Substitutions in an antibody Fv directed at a RelE/ParE family toxin

The target was a toxin of the RelE/ParE family, from a type II toxin-antitoxin system of Acidobacteriota.

Target sequence: MRRLFLLTPEAKSDLEQILLDIAEDSPDTAERLRQEFYEGLQSLGRLPGIGHYHDELLSRKYRFWNFYSYVVAYVWEARPIQVISVVHGARDLAVFFNLRVGQDT

Its site spanned a helical stretch from E36 to I50, strand residues between R63 and F67, and loop residues including R2, H52, Y68, E77 and R79. The binder was an antibody Fv.

Starting sequences: VH: EVQLVESGGGLVQPGGSLRLSCAASGFNLRFGNNSWVRQAPGKGLEWVATINAIGGSTYYLDSVKGRFTISRDSSKNTLYLQMNSLRAEDTAVYYCAPLDFRGNLYWGQGTLVTVSS VL: DIQMTQSPSSLSASVGDRVTITCKASQNINNNLAWYQQKPGKAPKTLIYLANSPQTGVPSRFSGSGSGTDFTLTISSLQPEDFATYFCLQSGSYPFTFGQGTKVEIK

Predicted complex (target, then binder):
Amino acid sequence: MRRLFLLTPEAKSDLEQILLDIAEDSPDTAERLRQEFYEGLQSLGRLPGIGHYHDELLSRKYRFWNFYSYVVAYVWEARPIQVISVVHGARDLAVFFNLRVGQDT
Amino acid sequence: EVQLVESGGGLVQPGGSLRLSCAASGFNLRFGNNSWVRQAPGKGLEWVATINAIGGSTYYLDSVKGRFTISRDSSKNTLYLQMNSLRAEDTAVYYCAPLDFRGNLYWGQGTLVTVSS
Amino acid sequence: DIQMTQSPSSLSASVGDRVTITCKASQNINNNLAWYQQKPGKAPKTLIYLANSPQTGVPSRFSGSGSGTDFTLTISSLQPEDFATYFCLQSGSYPFTFGQGTKVEIK
Repeated sequence: MRRLFLLTPEAKSDLEQILLDIAEDSPDTAERLRQEFYEGLQSLGRLPGIGHYHDELLSRKYRFWNFYSYVVAYVWEARPIQVISVVHGARDLAVFFNLRVGQDT
Repeated sequence: EVQLVESGGGLVQPGGSLRLSCAASGFNLRFGNNSWVRQAPGKGLEWVATINAIGGSTYYLDSVKGRFTISRDSSKNTLYLQMNSLRAEDTAVYYCAPLDFRGNLYWGQGTLVTVSS
Repeated sequence: DIQMTQSPSSLSASVGDRVTITCKASQNINNNLAWYQQKPGKAPKTLIYLANSPQTGVPSRFSGSGSGTDFTLTISSLQPEDFATYFCLQSGSYPFTFGQGTKVEIK
């Protein structure tokens, strides 16, 4: 089956750190969440329009999709879709995305 | 296992109101995009309303804006559609169509709304 | 809202026929178009996503084409189990909108 998403190096690093933190308490939970995340991204790649815009965070080049308490930002018209971040929703998202993307042109 | 139980349909006169409910089990509505989709007798499917997971942003079909309100009660894991000022053209089977965090689209059995004098 | 105009509304064809169904979008939706099959009393089944990509398990006789505003579903050799109603769905902008459907009847 063709993979319908790509993770940027930064997004891959985001995910790896999240899963490592979870694995300190439960390796089984971390592995289950890894599988669920990839299944979710594959489904998102089939229907990229299910994400939402957050005009206050990034331009409409990007959409946002929730996975548990995490916010996933992606270039929704890229094929495959390009995931640029996985970040906990409690963080200062405006600061986070300004640093991650800089300027969106 | 995912289960969806829709209720609240019935016969109502034009101008009347109904509240549809969709009780979900097997996944948490808080984390998905949740929609109502309707199908008029002998007609195609029509996407009526969506409520997004975080933030609760809503989207509506133009013909129902101002008359219908989608909402979610996370404590009861239930999706609602409040339908006011009903018109004959709102007659349809209404489906609860949540999209879970894995991207799976689920369909309830539907509940019939008939708007007739 | 983006209107999807589907044609024909219905058709009758024989087993083995090539069947073509079209959808036209009122605005450019790039490739954000899916095709569904719905049999009476059943939930819709995805056939094609992203305009031309077959869903896993869908027979090779089903294919999709088009981009922008004009889209086509083709059944290359109609089979008896293909008796159903077919819908397009745009997912480029909320609210998502469906074509009105095409009922395919087998002669």

Binder residues carry H: (heavy chain) or L: (light chain), unprefixed residues are the target's, and numbering is sequential along each chain. All structures and binding outcomes were computed, and none was checked by experiment. Each round modified the best design so far, called the template, and was judged against it.

Round 1 made H:N104S in CDR-H3, where the asparagine had no persistent contact with the target. Predicted binding suffered greatly. The variant could not be placed reliably, which the contacts did not explain.

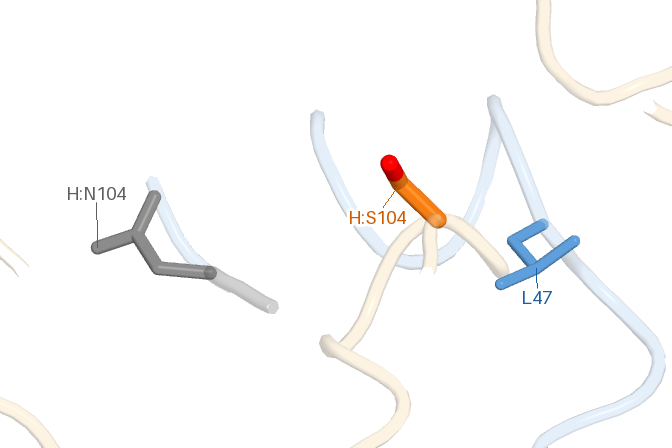
H:N104S overlaid on the template pose near L47, with the old side chain gray, the new one orange and target residues blue. Dashes in these pictures mark polar contacts in a single prediction; a bond that most other predictions lack is treated as absent in the text.

Round 2 made H:G55S in CDR-H2, another position without lasting contact. The substitution was classed as strongly affinity-reducing in the prediction, and no dependable binding mode emerged. Glycine permits backbone angles that other residues resist, and the loop may have needed them.

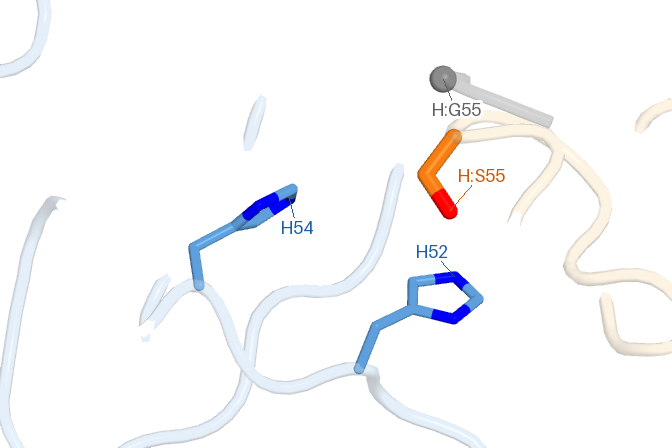
H:G55S overlaid on the template pose near H52 and H54.

Round 3 combined L:N31S/L:Y49L. The CDR-L1 asparagine had hydrogen-bonded to R79, and the framework tyrosine had rested against L4 and R46. The predicted binding outlook was strongly negative. The complex became uncertain, and neither substitution could be singled out.

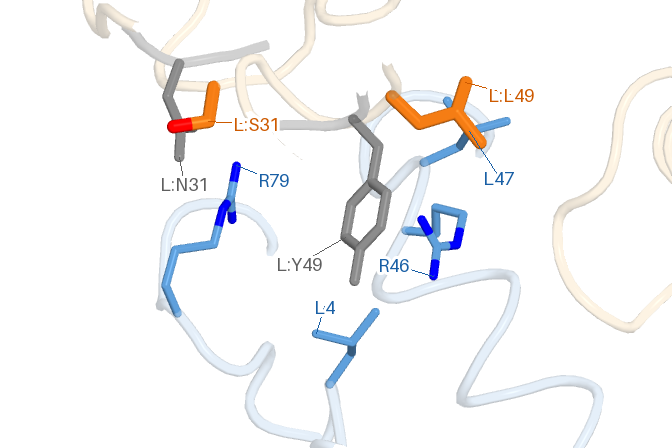
L:N31S/L:Y49L with L4, R46, L47 and R79.

Round 4 combined H:N52T/H:R102Y. The CDR-H2 asparagine had lain against H52 and hydrogen-bonded to it, while the CDR-H3 arginine had grazed E39. The pair was predicted to make a much looser binder. No reliable structure resulted, and losing either the hydrogen bond or the charge near E39 could have contributed.

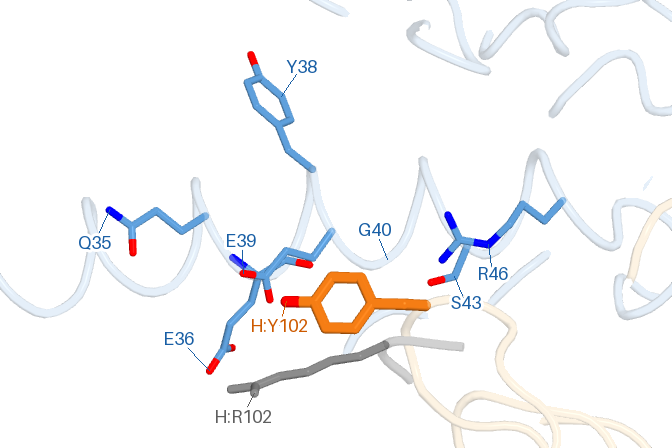
H:R102Y overlaid on the template pose near E36, E39, S43 and R46.

Round 5 made L:N31D alone, replacing the amide that hydrogen-bonded to R79. For modelled binding this was highly beneficial, and the variant became the template. The aspartate formed a salt bridge with R79. Being nearly the shape of asparagine, it probably added charge attraction without disturbing the fit.

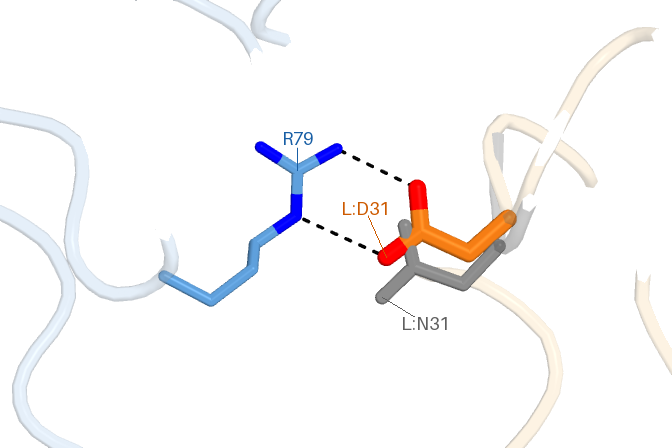
L:N31D with R79.

Round 6 made H:I54V in CDR-H2, where isoleucine had brushed N66 and Y68. The variant was predicted to engage the target about as strongly as the template, which was retained. Valine only skimmed N66, so the missing methyl group had apparently contributed little.

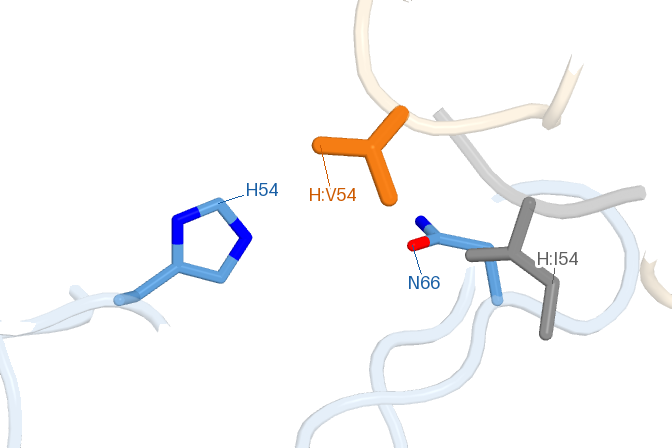
H:I54V near H54 and N66, with the template overlaid on the variant pose.

Round 7 combined H:Y59F/H:F101L. The CDR-H2 tyrosine had leaned on H52, and the CDR-H3 phenylalanine had contacted E39 while its backbone hydrogen-bonded to S43. Predicted binding was essentially unaffected, and the template stood. Both replacements kept the same partners, which probably explained the tolerance. A new salt bridge between H:R30 and E36 brought no net gain.

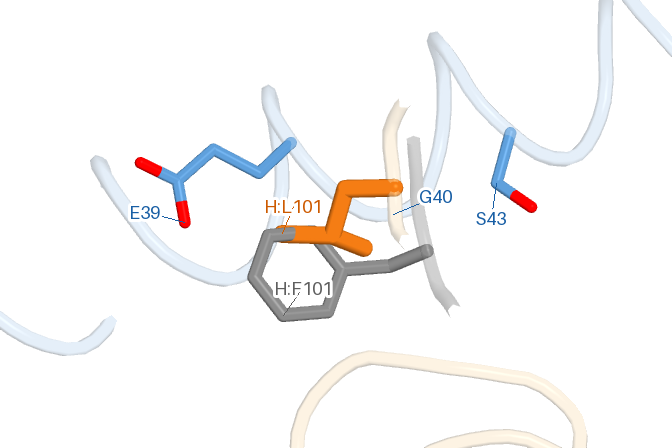
H:F101L with E39, G40 and S43.

Round 8 made H:N33F in CDR-H1, where asparagine had sat against I50. The prediction classed it as affinity-enhancing, and it was carried forward. The ring reached L44 and W65 as well as I50, likely covering this hydrophobic patch better than a small amide could. H:N52 gained a hydrogen bond to the N66 backbone and L:S91 met L47, although H:F31 left Y68.

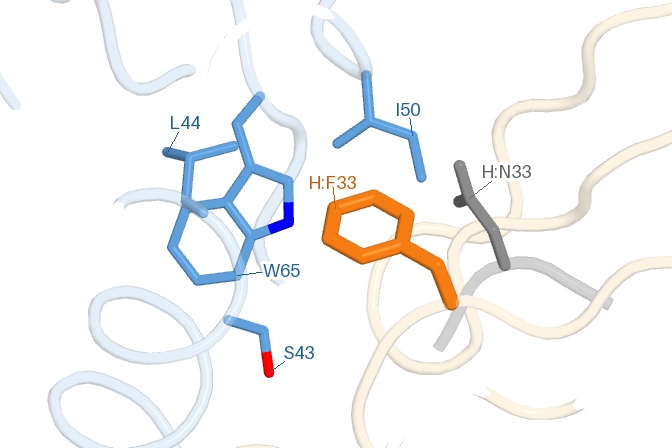
H:N33F with S43, L44, I50 and W65.

Round 9 returned to H:G55S, the glycine now lying in faint contact with N66 and Y68. The computed outlook was negative, and the template was kept. Serine settled against N66, yet it had now fared worse in both backgrounds, consistent with a loop that preferred glycine's flexibility.

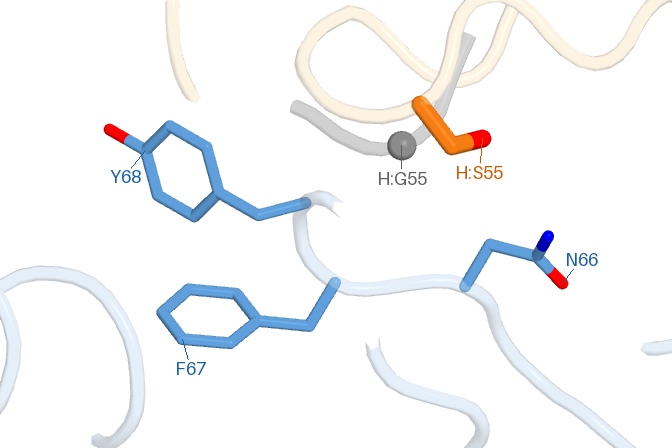
H:G55S with N66, F67 and Y68.

Round 10 combined H:I54F/H:D100A. The isoleucine had by now come to rest on F67 and Y68, and the CDR-H3 aspartate had hydrogen-bonded to S43 through its backbone. The pair was predicted to make a tighter binder and entered the template.

H:F54 contacted E36, W65, F67 and Y68 and formed a backbone-to-backbone hydrogen bond with Y68, while H:A100 fitted against S43 and L47. H:N52 gained a hydrogen bond to W65, but H:F101 lost contact with E39 and H:R102 lost its backbone bond to R46. Aromatic packing and removal of a charge beside L47 were both plausible causes, and the round could not separate them.

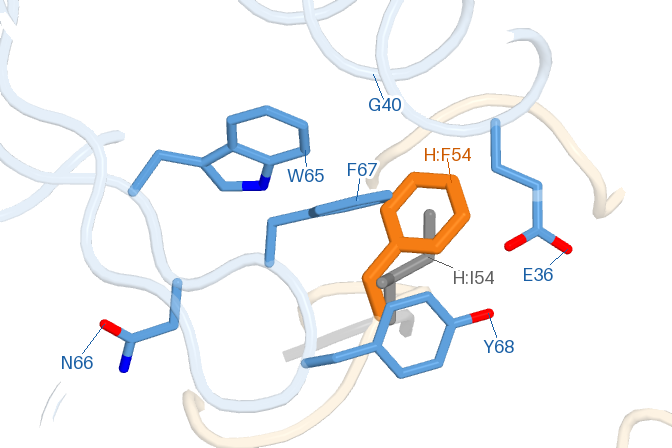
H:I54F with E36, W65, F67 and Y68.

Round 11 made L:N30G in CDR-L1, where asparagine had hydrogen-bonded to E77. As far as predicted binding went, this was neutral, and it was not adopted. Glycine made no lasting contact, suggesting that the bond was worth little, as is common where water competes.

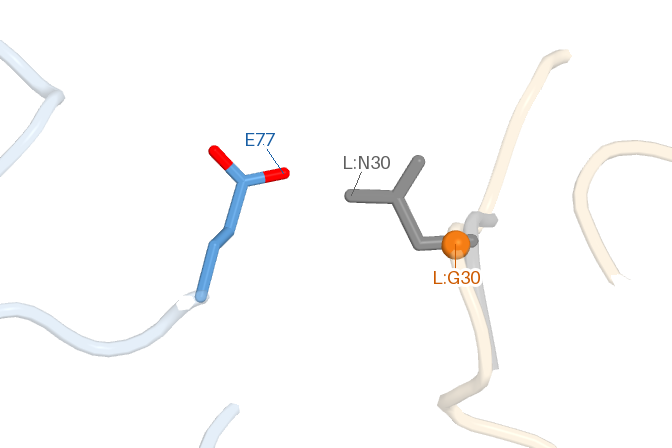
L:N30G with E77.

Round 12 made H:L99Y in CDR-H3, where leucine had just reached L47. The variant engaged the target less strongly than the template in the prediction and was dropped. Tyrosine pressed against L47, but H:A100 lost that contact, H:T50 left I50, and the bond from H:N52 to W65 disappeared. The larger ring probably displaced its neighbors.

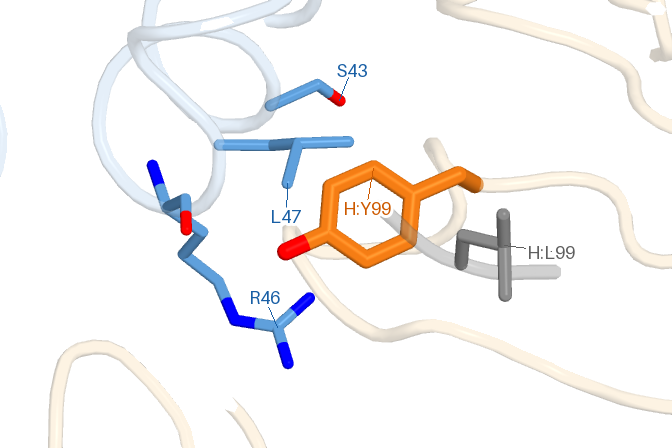
H:L99Y near S43, R46 and L47, with the template overlaid on the variant pose.

Round 13 made L:Y49E, replacing the ring that lay against R46. Predicted binding suffered, and tyrosine stayed. Glutamate formed a salt bridge with R46, but H:F101 lost its backbone bond to that arginine, and the H:T50 contact with I50 and H:N52 bond to W65 also went. The charge pair apparently could not replace the support of a broad ring.

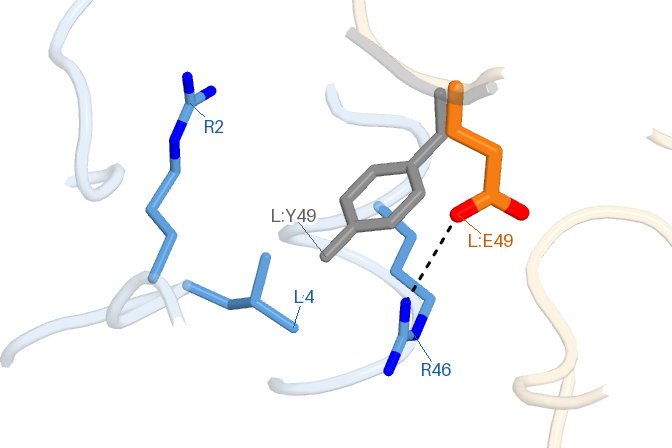
L:Y49E with R2, L4 and R46.

Round 14 combined L:S53A/L:Y94H. The CDR-L2 serine had hydrogen-bonded to R2, and the CDR-L3 tyrosine had covered I50 and hydrogen-bonded to its backbone. The pair was computed to be strongly affinity-reducing and was discarded. Alanine scarcely reached R2, and histidine, though still against I50, bonded to the G49 backbone instead. L:F96 gained L47, but H:A100 left S43 and L47, and H:F101 lost its bond to R46. Either substitution might have unseated CDR-H3.

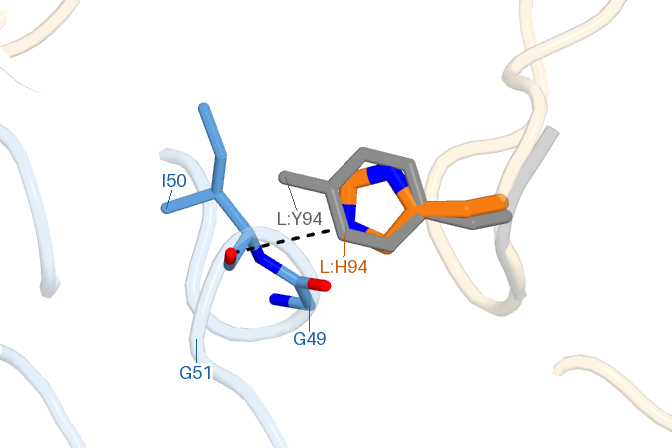
L:Y94H with G49, I50 and G51.

Round 15 combined H:Y59T/H:A100W. The tyrosine had both packed against and hydrogen-bonded to H52, and the alanine had contacted S43 and L47. The predicted outlook was negative, leaving the template unchanged. Threonine lost H52, which L:Y94 now touched. Tryptophan kept alanine's partners, reached I50 and made a backbone bond to S43, but H:F33 left L44, H:T50 left I50 and H:F54 left W65. Crowding was a plausible, unisolated cause.

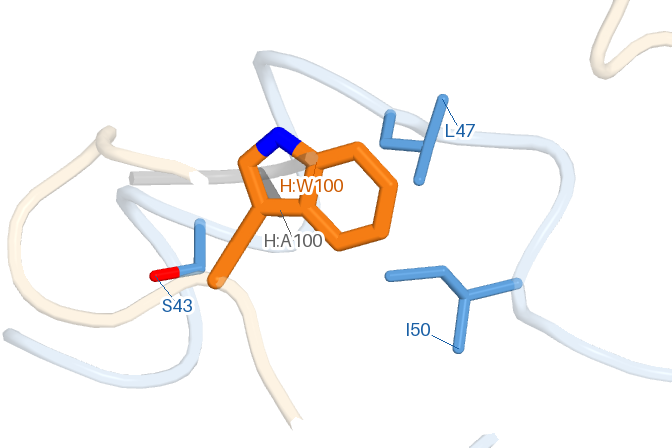
H:A100W with S43, L47 and I50.

Round 16 made H:Y59S alone, again replacing the tyrosine against H52. The binder was predicted to be neither tighter nor looser, and the template remained. Serine kept a hydrogen bond to H52, although H:F101 lost its bond to R46. The ring thus seemed dispensable, which made tryptophan the likelier, though unproven, cause of the loss in round 15.

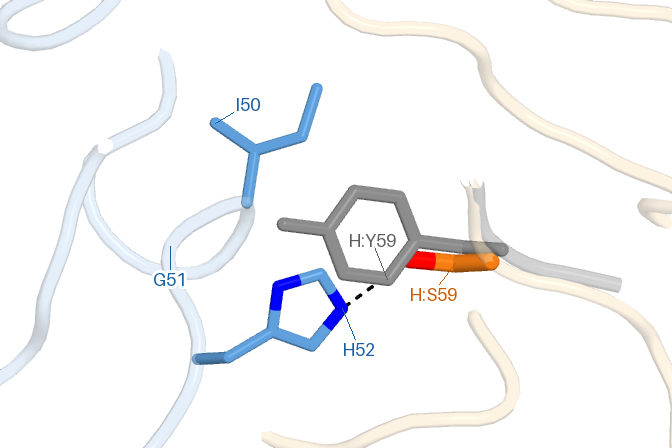
H:Y59S with I50, G51 and H52.

Round 17 made L:G92S in CDR-L3, where the glycine backbone had hydrogen-bonded to R63. For modelled binding this was neutral, and it was not kept. The bond survived, presumably because it needed no particular side chain. The like charges of H:R102 and R46 drew close and H:F101 lost its bond to R46, at no evident cost.

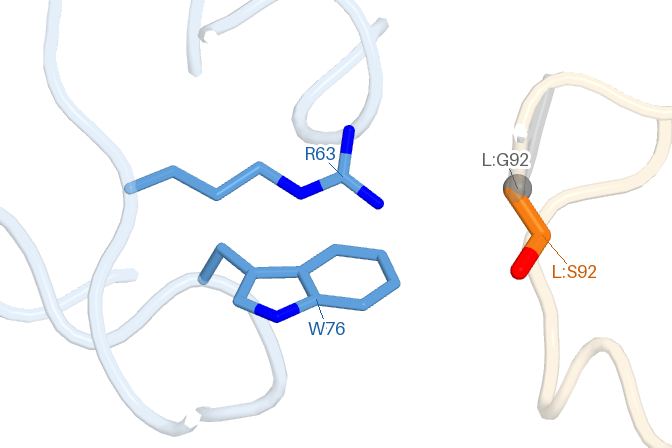
L:G92S with R63 and W76.

Round 18 combined L:Y49T/L:Y94S, replacing the tyrosines that lay against R46 and I50. The variant was predicted to engage the target far less strongly than the template and was set aside. Threonine still touched R46 and hydrogen-bonded to it, but serine lost I50 entirely. In CDR-H2, H:N52, H:S57 and H:Y59 lost their hydrogen bonds to W65, N66 and H52, respectively. The tyrosines may have helped orient the whole Fv, though their separate contributions were unresolved.

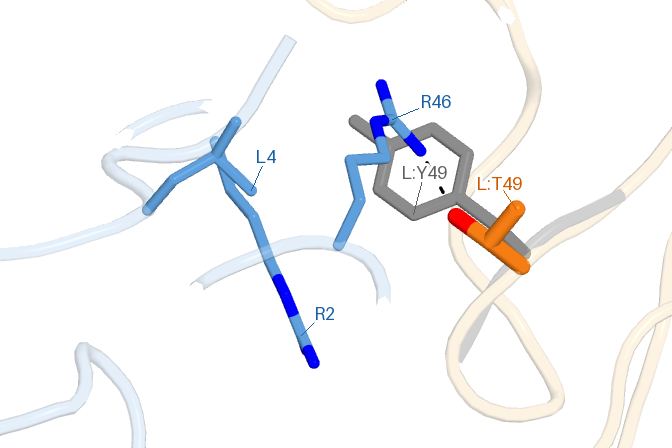
L:Y49T with R2, L4 and R46.

The best design was that of round 10, carrying H:N33F/H:I54F/H:D100A/L:N31D. It was predicted to bind far better than the starting Fv, with a confidently modelled interface.

Final sequences: VH: EVQLVESGGGLVQPGGSLRLSCAASGFNLRFGFNSWVRQAPGKGLEWVATINAFGGSTYYLDSVKGRFTISRDSSKNTLYLQMNSLRAEDTAVYYCAPLAFRGNLYWGQGTLVTVSS VL: DIQMTQSPSSLSASVGDRVTITCKASQNINDNLAWYQQKPGKAPKTLIYLANSPQTGVPSRFSGSGSGTDFTLTISSLQPEDFATYFCLQSGSYPFTFGQGTKVEIK

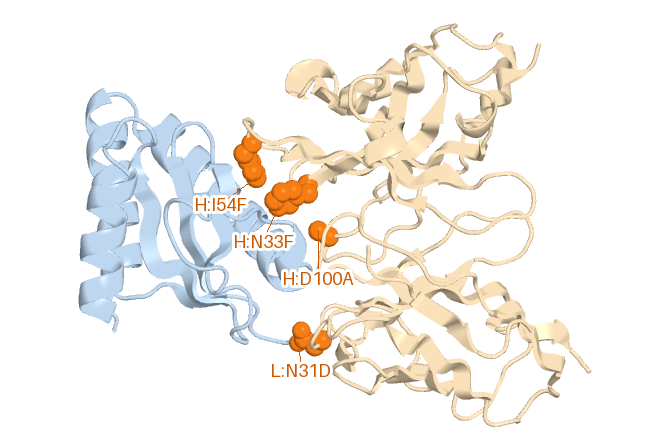
The final complex, with the target pale blue, the binder pale orange and the side chains that differ from the start as orange spheres.

For this target, the predictions favored a carboxylate at L:31 facing R79 and an aromatic ring at H:33 over L44, I50 and W65. They also favored, as a pair, phenylalanine at H:54 against W65, F67 and Y68 and alanine at H:100 beside S43 and L47. Tyrosines at L:49, against R46, and L:94, against I50, were best retained, since every variant replacing either fared worse, although only L:49 was changed alone. Individual substitutions were tolerated at L:30, L:92 and H:59.

The predictions argued against replacing H:G55 or H:N104 with serine, and against bulky rings at H:99 and probably H:100. They also warned against judging a substitution by its own new contact, since even a salt bridge to R46 came with a net loss when neighboring contacts gave way.